# Fitting a nanobody to a charged strand edge

A strand edge offers backbone hydrogen bonds, but this one comes with awkward company: tyrosines lie beside acidic and basic side chains, and a nearby helix also carries both charges. A binder has to cover the greasy parts without stranding a charge.

The target was a putative Se/S carrier protein-like domain-containing protein from Eubacteriales, possibly just one domain of it. All structures and binding outcomes here were predicted from modeled complexes, not measured.

Target: MEYYYAGVEIRSHAFILERRLKDEGIKCEITYMPRELMTDLCNLGVRFQHENLRKAIDIIRHLGLPGCKLYKEVVTPDRLYYYDIHV

Starting nanobody: QVQLVESGGGLVQAGGSLRLSCAASGRTSSLKHMGWFRQAPGKEREFVAAINLIGGRTYYADSVKGRFTISRDNAKNTVYLQMNSLKPEDTAVYYCAASNPIIVGATRPEDYDYWGQGTQVTVSS

Here is the predicted structure of the unmutated complex.
Amino acid sequence: MEYYYAGVEIRSHAFILERRLKDEGIKCEITYMPRELMTDLCNLGVRFQHENLRKAIDIIRHLGLPGCKLYKEVVTPDRLYYYDIHV
Amino acid sequence: QVQLVESGGGLVQAGGSLRLSCAASGRTSSLKHMGWFRQAPGKEREFVAAINLIGGRTYYADSVKGRFTISRDNAKNTVYLQMNSLKPEDTAVYYCAASNPIIVGATRPEDYDYWGQGTQVTVSS
């Protein structure tokens, strides 16, 4: 199961993004960002699954939330990786 | 596709300081994790320090905590290793390493995709 995290700089933007994704039928949840992805400005985001990736990218680009960053979580037997996804 | 070039190595007295630099070139915008390893003659390459380029979180081997500081200059695509209170046992070739993804717990050489050619640090007693 592949998960994606969209981090935001302003906490209220996480709720805006979650609502918009859910309005478009995308399963997602508000969550604290993984510790390795946190910055001084961002510790909250939205988590969703791969099956909705293209649609979610389109929504994120349309909203234009400042500083929004998208990451792919990859889990292997012995390591956890996060890859930057361009939006 | 990424090249890493270390500099700043040399000979220094025990108790002294030295600053290593690692300049990245090529497709550097995708790099998210950079670190330093070292290898003394007859020993395996060992982890020294690493930095997460997203949030700036740093990691250190126990043997260097409190003495070494890793930092970055994103504008120059450069990572630094400030080495203070140097000891003869810090003598080694120091290698810069980098990876595209953020790697949780990235203390193993196999966690890194790109490597520099190394710079010699020699600490005299």

Numbering is sequential along each chain, not an antibody scheme. Every swap was in the nanobody, and each round was compared with the incumbent, the best design up to then.

## Round 1: K32R

In CDR1, K32 lay against the target's D84 and formed a salt bridge with it. With arginine, the ranking held level and the incumbent stayed. R32 made the same contacts, suggesting that either positive side chain serves.

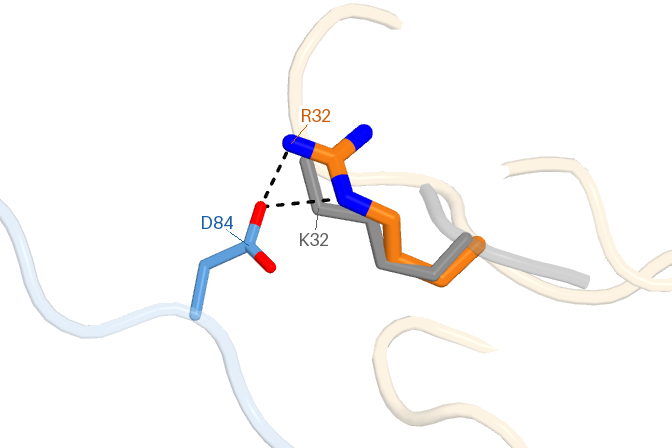
K32R beside D84, with the old side chain gray, the new one orange and target residues blue. The close-ups each come from a single predicted structure, whose polar contacts are dashed; the text follows the consensus of the predictions, so the two can differ.

## Round 2: R57N/D111N

R57 in CDR2 rested on the target's R35 despite their like charges, while D111 in CDR3 paired with the target's R79. The variant ranked far lower and could not be placed reliably. Losing the salt bridge or the R35 contact may have outweighed any relief from repulsion.

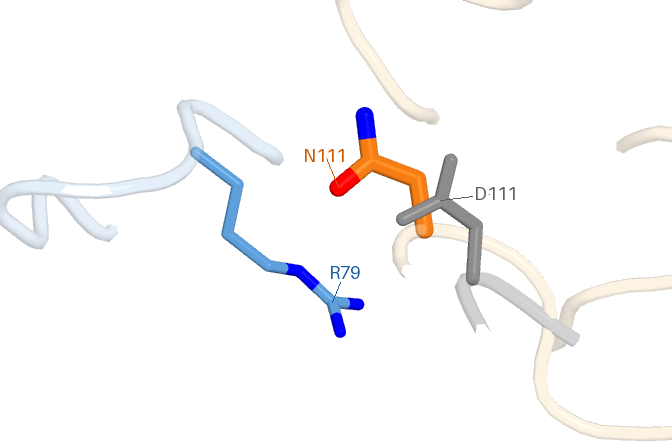
D111N near the target's R79.

## Round 3: I103D

I103 in CDR3 nestled against the target's R79 and Y81. Aspartate was predicted to diminish binding sharply, and no dependable pose emerged. Even with an arginine nearby, this spot probably needs a hydrophobic group to cover the tyrosine ring.

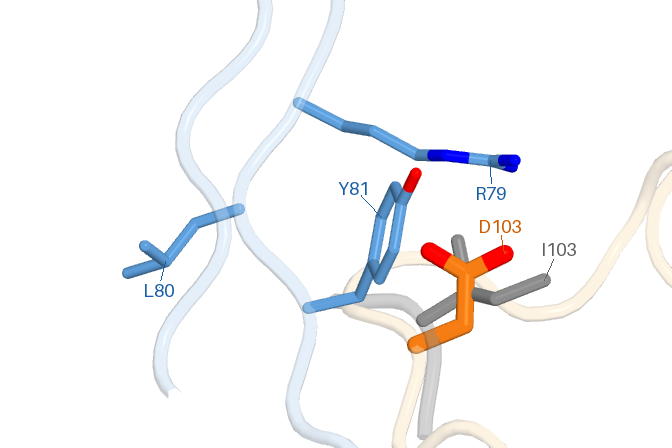
I103D with the target's R79, L80 and Y81.

## Round 4: I54L

I54 in CDR2 touched the target's L37 and Y71. Leucine came out about even and was not kept. It retained L37 and traded Y71 for T39, while the binder's K32 stopped resting against D84. The patch seemed to accept either hydrophobic shape.

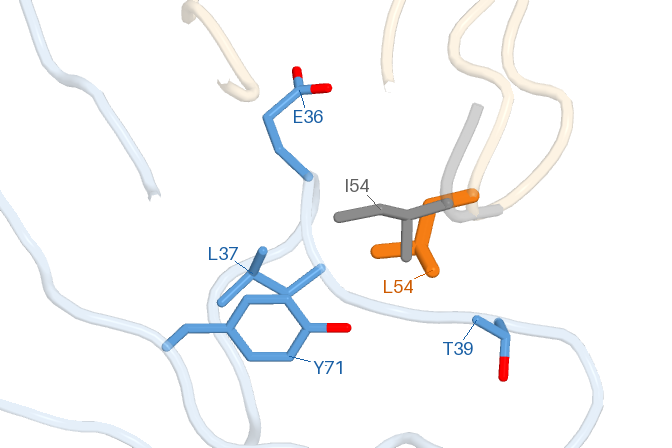
I54L among the target's E36, L37, T39 and Y71.

## Round 5: G105R

G105 in CDR3 hydrogen-bonded through its backbone to the target's R79. Arginine made no real difference to the prediction, so glycine stayed. The backbone bond survived, and the added side chain apparently found nothing useful to do.

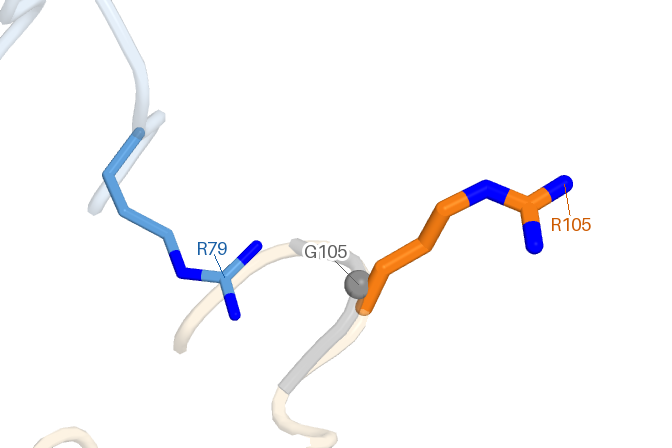
G105R next to the target's R79.

## Round 6: K32R/I54L/G55S

Two earlier swaps returned, at the positions facing the target's D84 and L37/Y71, along with one at CDR2's G55, which only grazed M38 and T39. The trio ranked higher and became the incumbent.

R32 kept the salt bridge, L54 reached L37, T39 and Y71 together, and S55 settled against E36. The binder's A106 also gained a backbone hydrogen bond to R79. Since the first two swaps were neutral separately, serine is a tempting explanation, but it was never tested alone.

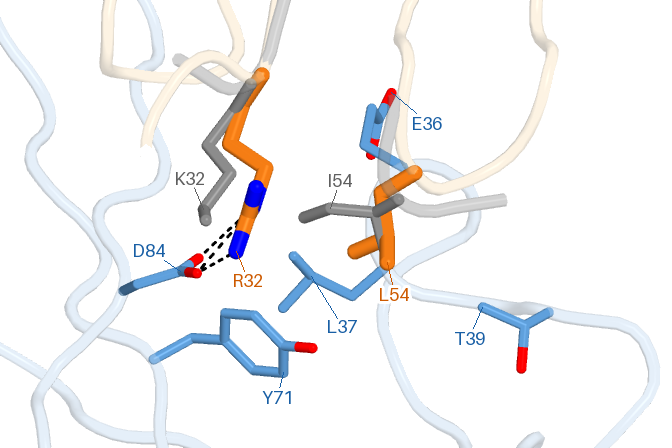
I54L and K32R with the target's E36, L37, T39, Y71 and D84.

## Round 7: P101D/I103V/R108G

In CDR3, P101 sat against the target's Y81 and Y83, I103 touched Y81, and R108 formed a salt bridge with D78. This set came out far behind in the prediction.

V103 still reached Y81, but D101 only skimmed Y82 and Y83, and G108 lost steady contact. The binder's V104 also left Y82, and A106 lost its bond to R79. Giving up both aromatic contact and a charge pair probably cost too much.

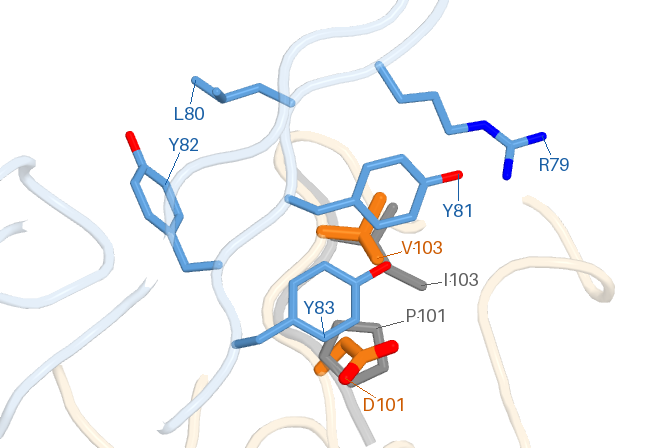
P101D and I103V along the target's R79 to Y83.

## Round 8: I103P/A106T

I103 covered the target's Y81, and A106 bonded through its backbone to R79. The pair ranked far lower, with no trustworthy placement. Proline may have distorted the CDR3 stretch that pairs with the target strand, though threonine could share the blame.

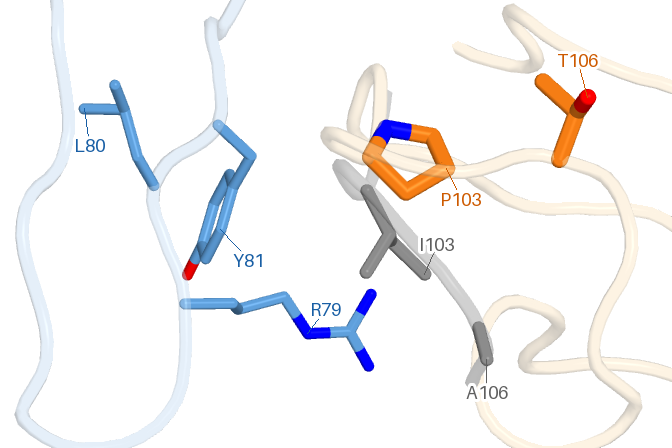
I103P and A106T near the target's R79, L80 and Y81.

## Round 9: S55Q/R57V/V104R

S55 touched the target's E36, and R57 touched R35 and E36. V104 in CDR3 fitted against E36, L80 and Y82, with a backbone bond to L80. Together the swaps were predicted to diminish binding greatly.

The new contacts looked attractive: Q55 hydrogen-bonded to the backbone of R35, E36 and M38, and R104 paired with E36 while holding on to L80. However, V57 lost steady contact, positions 102 and 104 both left Y82, L54 left Y71, and A106's bond to R79 went. The polar gains apparently could not repay those losses.

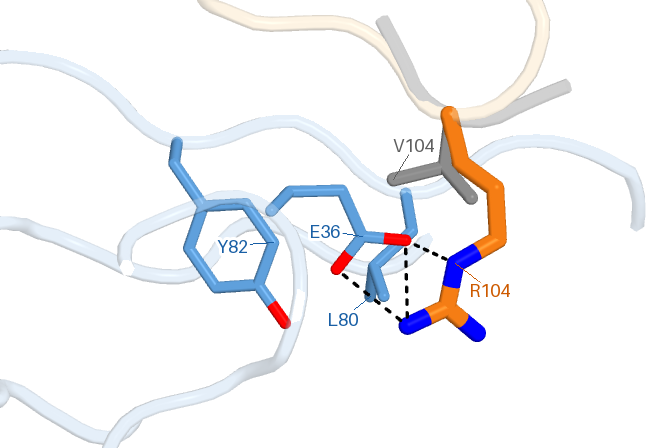
V104R with the target's E36, L80 and Y82.

## Round 10: S55G/R57S/V104I

The same positions changed again: S55 and R57 against the target's helix, and V104 against E36, L80 and Y82. The result ranked far below the incumbent. I104 preserved valine's contacts, but G55 and S57 merely brushed M38 and R35, and the binder's I102 left Y82. A looser CDR2 or crowding by isoleucine could explain it.

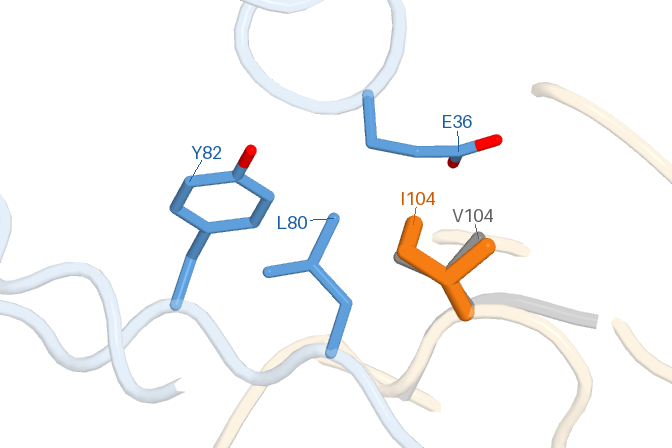
V104I with the target's E36, L80 and Y82.

## Round 11: L31I/S55G

L31 in CDR1 had no lasting target contact, while S55 leaned on the target's E36. This pair came out behind. I31 was likewise out of touch, and G55 only grazed M38. That hints at a role for serine, although an indirect effect of L31I remains possible.

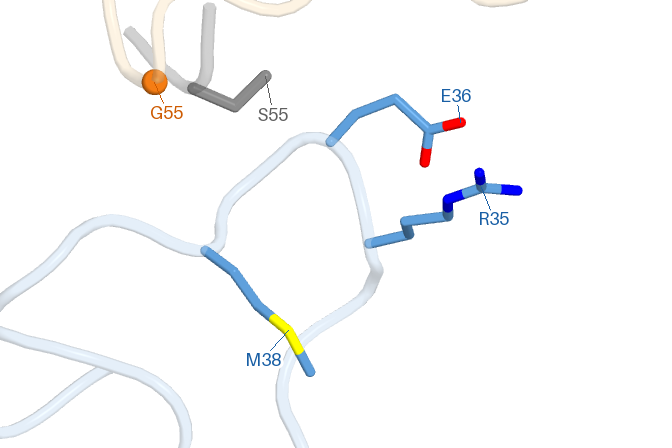
S55G near the target's R35, E36 and M38.

## Round 12: H33T

H33 in CDR1 made no consistent contact with the target. Threonine was predicted to boost binding and was carried forward. T33 made none either, and the binder's A106 lost its bond to R79, so the contacts do not explain the gain.

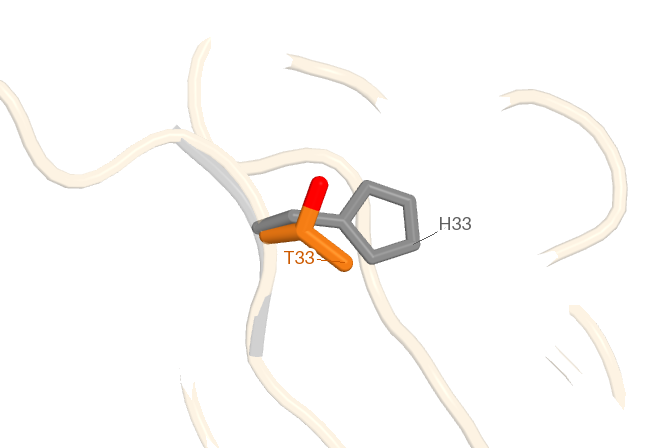
H33T, with no target residue close enough to draw.

## Round 13: R57T/I102P/R108V

R57 now formed a salt bridge with the target's E36 besides touching R35. I102 in CDR3 lay against E36 and Y82, bonding backbone to backbone with Y82, and R108 paired with D78. The variant ranked far lower and its pose was uncertain. Proline lacks an amide hydrogen and may have broken strand pairing, but both arginines' salt bridges were removed too.

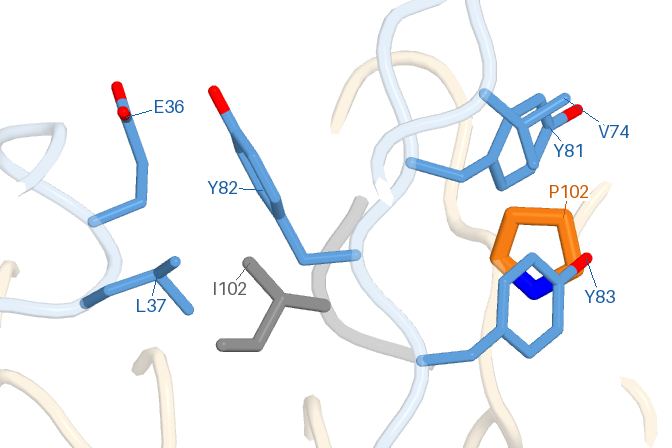
I102P laid onto the earlier design's pose, near the target's E36, L37, V74 and Y81 to Y83.

## Round 14: N52W/Y59N/G105D

In CDR2, N52 hydrogen-bonded to the backbone of the target's E36, and Y59 just brushed that residue. G105 had slight contact with R79. The prediction put this variant far behind.

W52 lay against E36 without the hydrogen bond, N59 lost touch, and D105 grazed L80. The binder's L54 left L37 and T39, I102 shifted from E36 to Y71, and R108 gained a bond to D78's backbone. Tryptophan's bulk may have pushed the loops out of position.

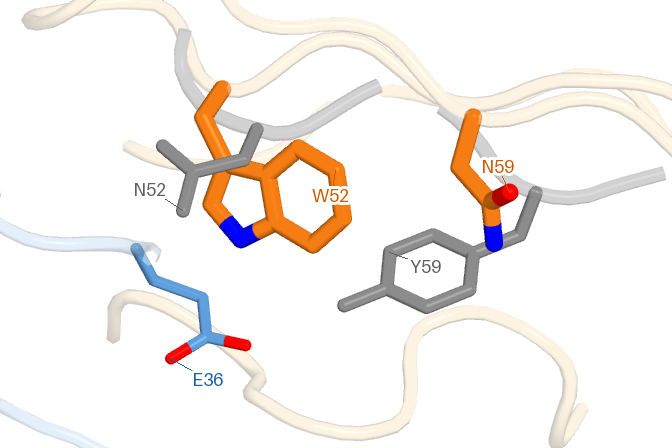
N52W and Y59N around the target's E36.

## Round 15: R32T/R57T/I103T

R32 paired with the target's D84, R57 engaged R35 and E36, and I103 covered Y81. The threonines ranked far lower, leaving no convincing pose. They were probably too short and polar to replace the salt bridges and hydrophobic contact, though the individual costs are unknown.

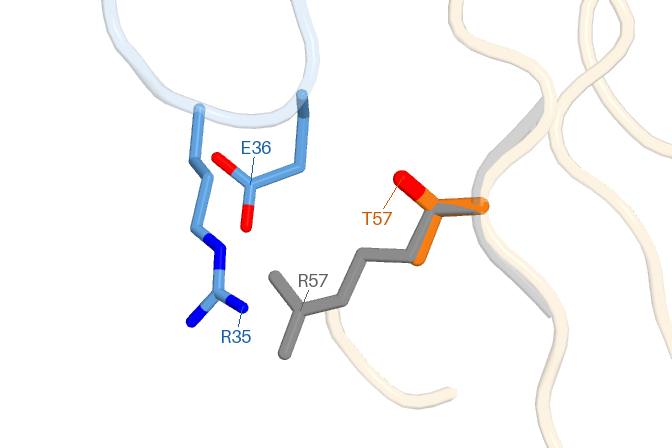
R57T laid onto the earlier design's pose, beside the target's R35 and E36.

## Round 16: R57H/T107D

R57 paired with the target's E36 but crowded the like-charged R35, while T107 in CDR3 hardly reached R79. This pair came out ahead in the prediction and became the incumbent.

H57 kept the R35 contact, shedding both the repulsion and the E36 salt bridge. D107 formed a salt bridge with R79, and the binder's D111 gained contact and a hydrogen bond with Y81. Better charge matching is a plausible reason, but neither swap was isolated.

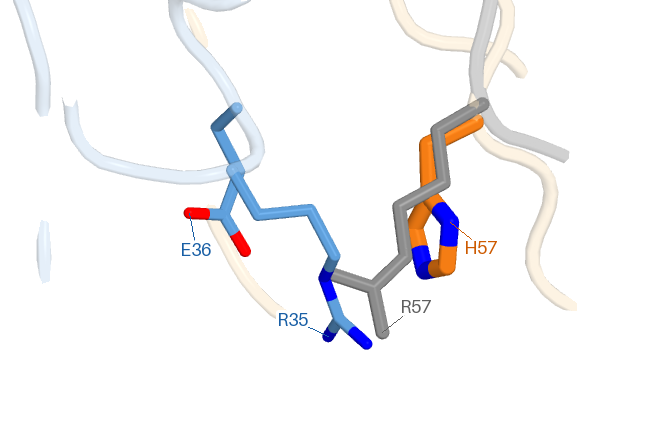
R57H with the target's R35 and E36.

## Round 17: P101A/G105E

P101 rested on the target's Y83, and G105 lightly touched R79. The variant ranked lower and was dropped. A101 still met Y83, and E105 made a backbone bond to R79 but no salt bridge. The contacts show no clear loss, so altered loop stiffness is only a guess.

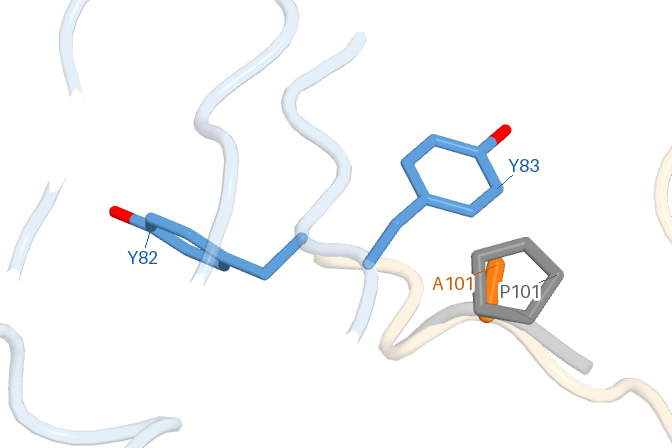
P101A beside the target's Y82 and Y83.

## What this target wants

The best design was the round 16 incumbent, carrying K32R/H33T/I54L/G55S/R57H/T107D. It ranked far higher than the start, with a confidently predicted interface.

Final nanobody: QVQLVESGGGLVQAGGSLRLSCAASGRTSSLRTMGWFRQAPGKEREFVAAINLLSGHTYYADSVKGRFTISRDNAKNTVYLQMNSLKPEDTAVYYCAASNPIIVGADRPEDYDYWGQGTQVTVSS

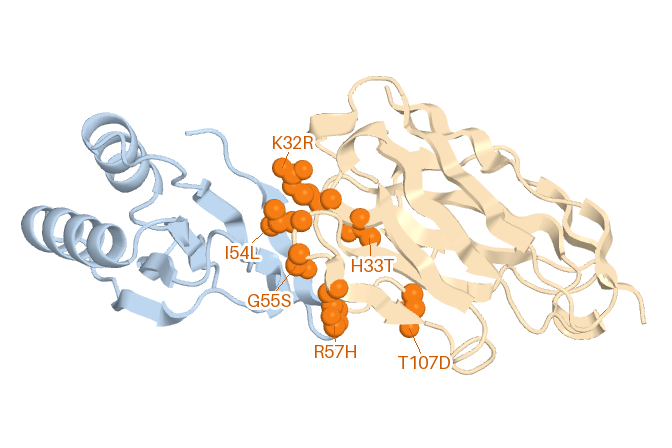
The final complex, target pale blue and binder pale orange, with side chains that differ from the start as orange spheres.

The predictions favored a hydrophobic CDR3 stretch, P101 through V104, covering the target's L80 to Y83, with I102 and V104 pairing backbones with Y82 and L80. Around it they favored matched charges: a positive residue at 32 for D84, arginine at 108 for D78, and aspartate at 107 for R79, with D111 hydrogen-bonding to Y81.

In CDR2, the preferred set was N52 for the backbone of the target's E36, a hydrophobic 54 for L37 and Y71, S55 against E36, and H57 against R35. Threonine at 33 was favored without any steady contact.

The clearest thing to avoid was aspartate at 103. Prolines at 102 or 103, tryptophan at 52, arginine at 104 and small residues at 57 also fared badly, though always alongside other swaps. In these models, new polar bonds did not rescue a design that had lost contact with the target's tyrosines.